Interviewer: The target is a bacterial histidine phosphatase family protein.

Target sequence: MKQLYLIRHAKSSWKEAGLRDFDRPLNPRGETDAPLVGSWLHQQGILPDAIISSPANRAITTAQKIAAQVNFPPEQIIREPEIYEADVETLFQIIRFLDDGAQTIFLVGHNPGFTQLANYLAAGQVTGNIPTCGVVALQFPVASWRKISPHSGELLWYCTPKQLKK

Starting nanobody, numbered sequentially: QVQLAETGGGLVQPGGARTLSCAASESLLGFLRLGWYRQAPGKPRELVAEISFSGSTKYGDSLKGRFTISRDNAANTVNLQMNNLAPEDTALYYCNASRFKTSEIEHYWGQGTQVTVSS

Designer: All structures and binding outcomes here are computed, not measured.

Interviewer: What do R33S, S56T and T102V do to the binder?

Designer: They bring a large predicted loss, leaving no reliable pose. Serine cannot keep R33's salt bridge to target E80, and valine lacks the hydroxyl T102 offers target D99. Either could matter, while S56 only grazed target E82.

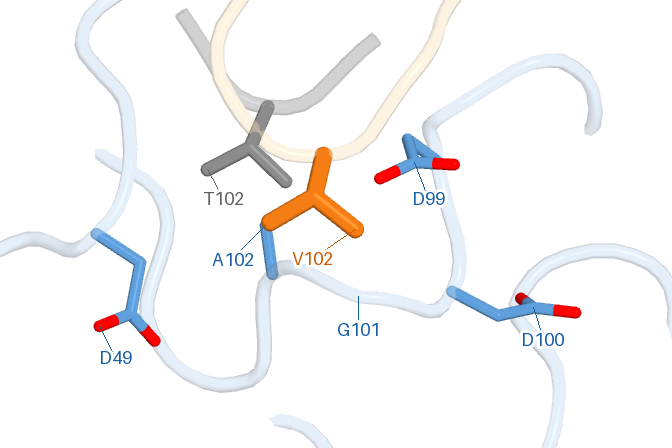
T102V overlaid on the earlier pose near target D99 and G101, with the old side chain gray, the new orange and target residues blue. The close-ups each come from a single predicted structure, whose polar contacts are dashed; a bond that most other predictions lack is treated as absent in the text.

Interviewer: How about G30A, L32Y and K101Q?

Designer: The predicted loss is large, and the binder has no settled placement. L32 lay against target F97, where tyrosine may be too bulky. G30 only brushed F97, and K101 target I78 and D99, but neither substitution can be cleared.

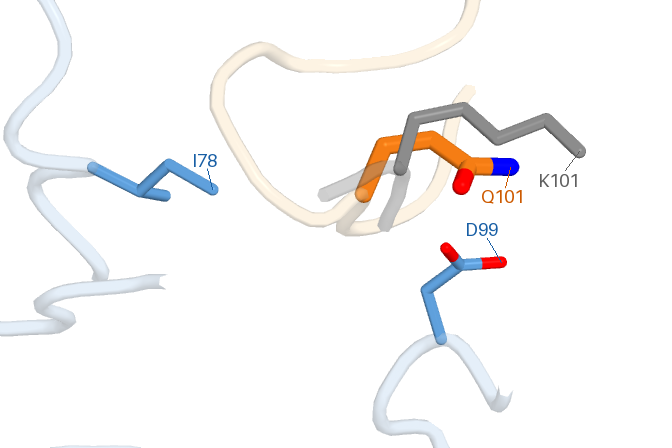
K101Q overlaid on the earlier pose, with target I78 and D99.

Interviewer: And L32F, S54Y and K101R?

Designer: Another large predicted loss, without a dependable pose. Arginine keeps the charge at 101, so I suspect the rings: one replaces the leucine against target F97, the other a small serine hydrogen-bonded to target E82.

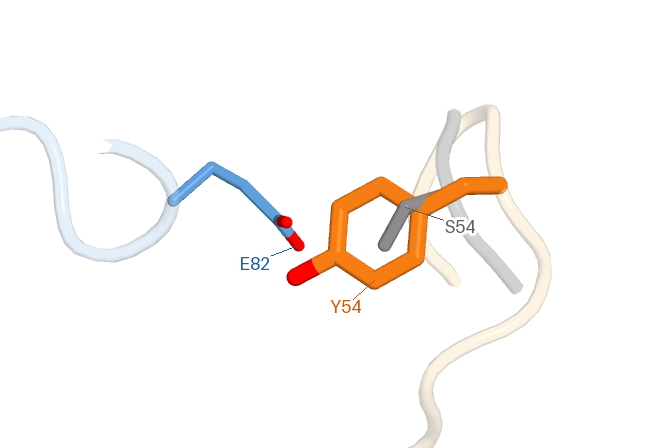
S54Y overlaid on the earlier pose, beside target E82.

Interviewer: What happens with L29A, S54G and T102S?

Designer: A predicted loss, and the binder docks differently. Residue 29 shifts from target F97 toward Q43, G54 bonds backbone to backbone with target L164, and S102 trades target D99 for the backbone of L155 and L156. Losing the hydroxyl that held target E82 may contribute.

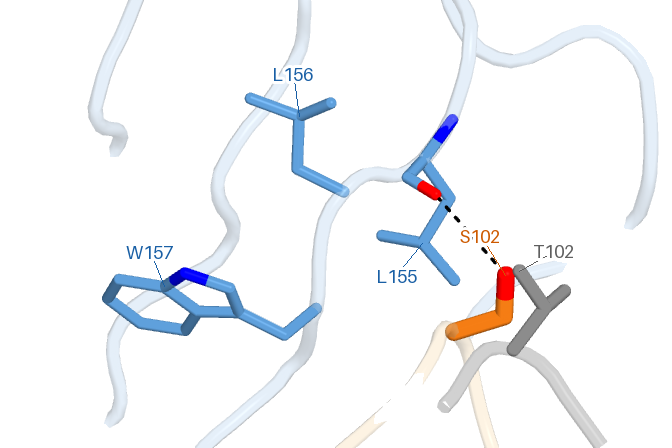
T102S with the old binder overlaid on the new pose, near target L155, L156 and W157.

Interviewer: What about G30N with S56N?

Designer: This variant gives a predicted gain and becomes the working design. S56 hardly reached target E82, whereas the longer asparagine hydrogen-bonds to it, joining binder S52 and S54 around the carboxylate. That is the likelier cause, since N30 only skims target F97 and now R146, though the two are not separated.

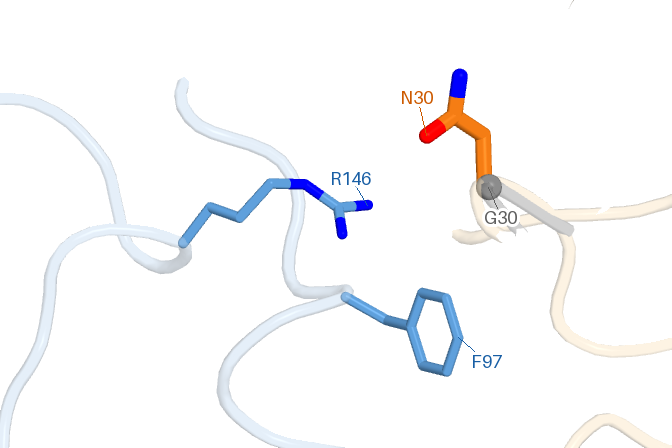
G30N with target F97 and R146.

Interviewer: From there, F53Y and N56D?

Designer: The pair produces a large predicted loss. F53 nestled among target E82, T90, Q93, I94 and F97, but tyrosine keeps only Q93 and F97. Aspartate cannot donate a hydrogen bond to E82 and probably repels it. Binder S52 and S54 also let go of E82, and a new backbone bond from L29 to target R146 does not compensate.

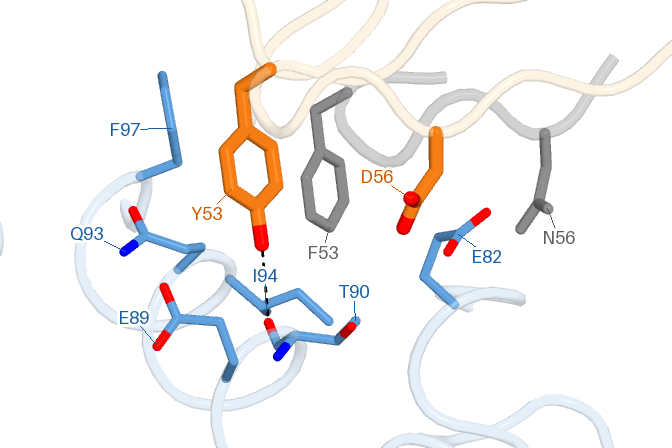
F53Y and N56D with target E82, T90, Q93, I94 and F97.

Interviewer: How do N30Y and F53H fare?

Designer: They cause a large predicted loss and change the pose. Y30 rests on target R79 and P81, while H53 leaves the phenylalanine's site for target I78 and D99, bonding to the latter's backbone. A smaller, polar ring may anchor poorly by target I94 and F97.

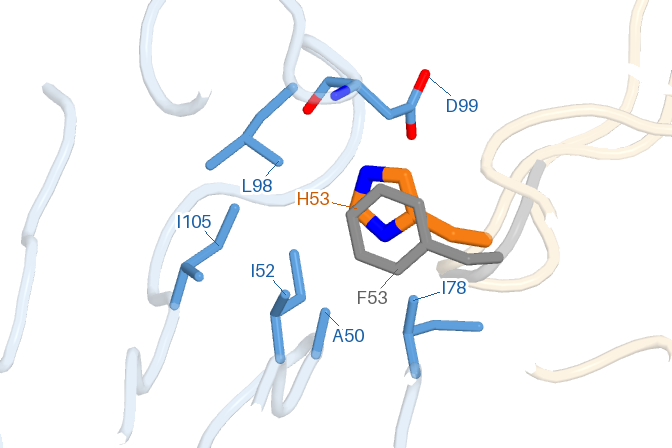
F53H with the old binder overlaid on the new pose, near target I52, I78, L98 and D99.

Interviewer: What follows from T102G, S103A and E106V?

Designer: A predicted loss. Glycine keeps the backbone hydrogen bond to target D99 but gives up the side-chain one. Alanine drops S103's bond to target Q76, making only light contact there and nearby. The missing hydroxyls are plausible causes, as residue 106 has no stable partner before or after.

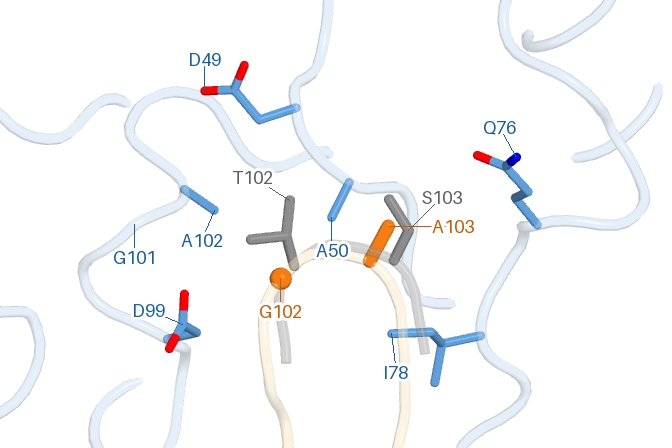
T102G and S103A with target D49, A50, Q76, I78 and D99.

Interviewer: Take L32H, S52H and F100E.

Designer: The result is a large predicted loss, with no credible pose. F100 sat among target I52, I78, I94, F97 and L98, beside E80, so glutamate would put a charge in a greasy site next to another acid. The histidines may also disturb L32's packing on target F97 and S52's bond to target E82.

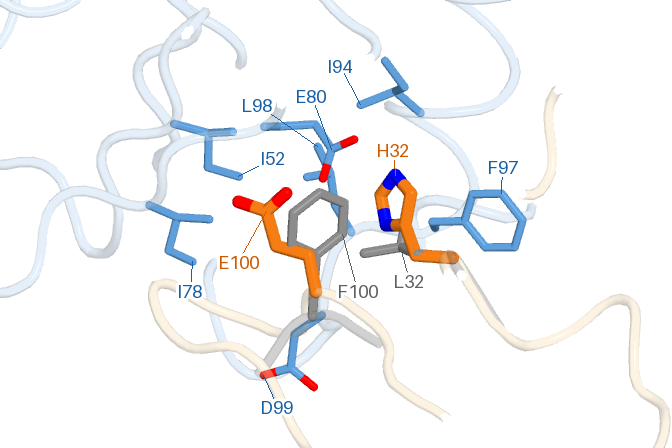
F100E and L32H overlaid on the earlier pose, with target I52, I78, E80, I94, F97 and L98.

Interviewer: And L32E, N56R and S103N?

Designer: Here too the predicted loss is large and the placement uncertain. Glutamate is a poor substitute for leucine against target F97. Arginine could in principle pair with target E82, but may be too long to replace N56, and asparagine may not reproduce S103's bond to target Q76.

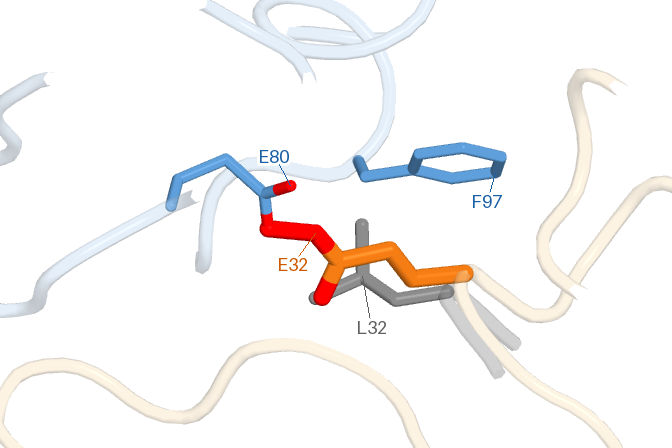
L32E with target E80 and F97.

Interviewer: What comes of F53W, T102I and S103T?

Designer: Together they yield a predicted loss. Tryptophan retains target T90, Q93 and F97 but loses E82 and I94, perhaps fitting less deeply. I102 leans on target D99 and G101, and T103 on target Q76, without their predecessors' hydrogen bonds. The extra bulk apparently does not make up for that.

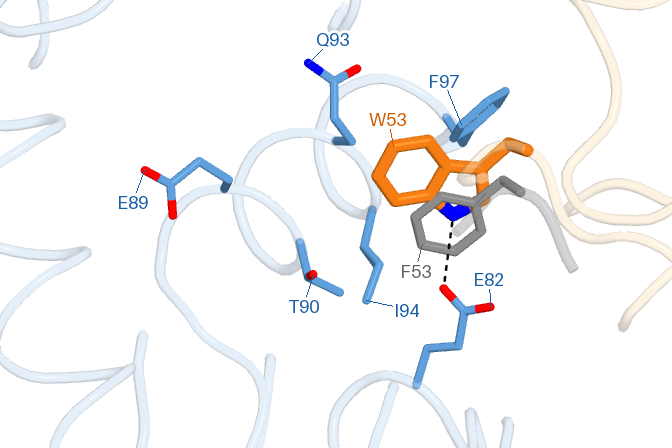
F53W with target E82, T90, Q93, I94 and F97.

Interviewer: How about L28I, S103A and E104R?

Designer: A predicted gain, making this the working design, although the contacts explain little. Residue 28 has no lasting partner either way, and 104 still just grazes target I78. A103 lightly touches target D49, A50, F72, Q76 and I78, so serine's bond to Q76 is dispensable here. Swapping glutamate for arginine may suit this acidic surface, but that is inference.

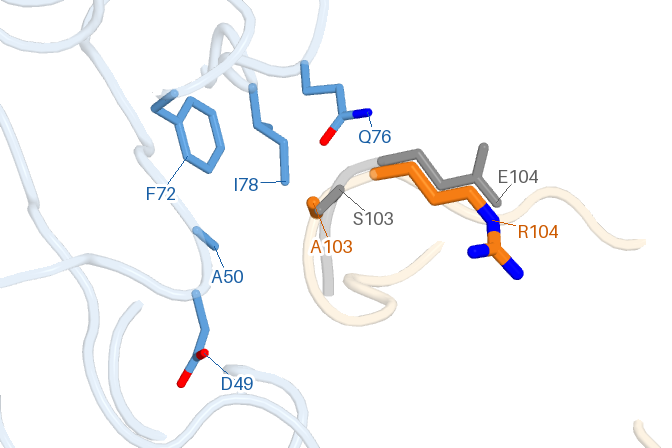
S103A and E104R with target D49, A50, F72, Q76 and I78.

Interviewer: What do N30D, T102G and E106V add?

Designer: Essentially no predicted change, so the working design stands. D30 turns a faint contact with target R146 into a salt bridge, and A103 settles against target A50. G102 again keeps only its backbone bond to target D99, and V106 stays unengaged. The new contacts may offset the lost hydroxyl.

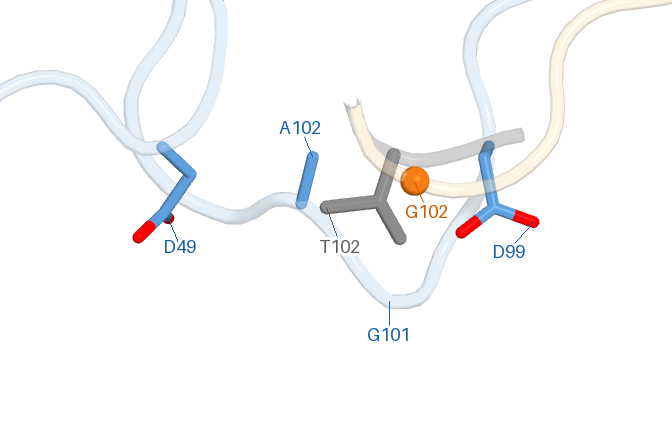
T102G with target D49, D99, G101 and A102.

Interviewer: What about L29Y, F53W and F100W?

Designer: This variant suffers a large predicted loss and finds no trustworthy pose. L29 scarcely met target F97, but both phenylalanines packed against it and I94. Enlarging both may overcrowd that patch.

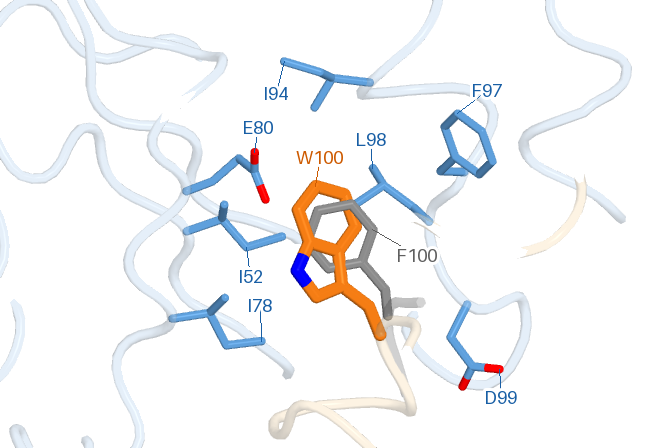
F100W with target I52, I78, I94, F97 and L98.

Interviewer: And F53Y with F100W?

Designer: Again a large predicted loss with the pose unresolved, this time with L29 untouched. Changing just these two rings is enough, presumably because the added hydroxyl and larger indole fit poorly around target I94 and F97. Their individual shares remain unknown.

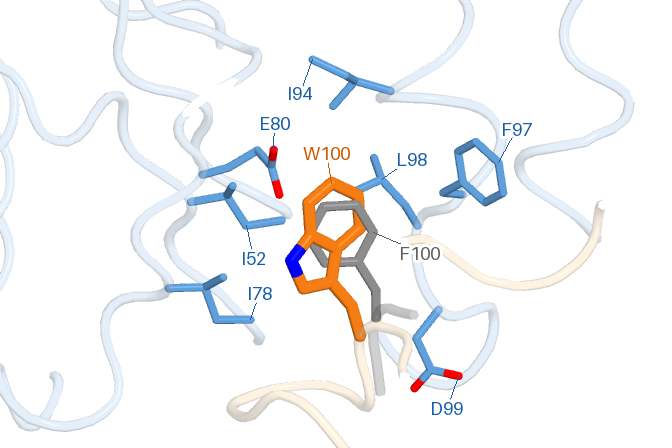
F100W among target I52, I78, E80, I94, F97 and L98.

Interviewer: Which design comes out best overall?

Designer: The one carrying L28I, G30N, S56N, S103A and E104R, with a confidently modelled interface and a large predicted gain over the start.

Final sequence: QVQLAETGGGLVQPGGARTLSCAASESILNFLRLGWYRQAPGKPRELVAEISFSGNTKYGDSLKGRFTISRDNAANTVNLQMNNLAPEDTALYYCNASRFKTARIEHYWGQGTQVTVSS

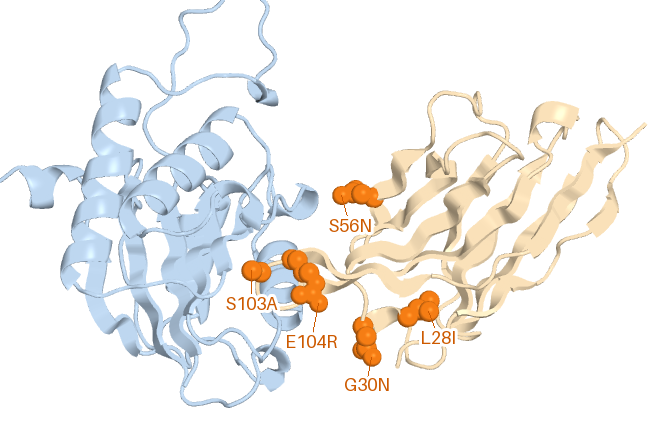
The final complex, target pale blue and binder pale orange, with side chains differing from the start as orange spheres.

Interviewer: So what does this target want from a binder?

Designer: The predictions favor hydrophobic packing edged by hydrogen bonds. Binder F53 and F100 cover the patch around target I94 and F97, with L32 against F97 and I105 against target I78. Small, neutral donors at binder 52, 54 and 56 surround target E82, with asparagine favored at 56. Binder R33 pairs with target E80, and T102 holds target D99 through backbone and side chain. There appears to be more freedom at binder 28, 30, 103 and 104.

They disfavor larger or more polar replacements for the two phenylalanines, rings or charge at 32, bulk at 52 and 54, and an acid facing target E82. Because substitutions always came in groups, these preferences are patterns across variants, with no single substitution's effect established.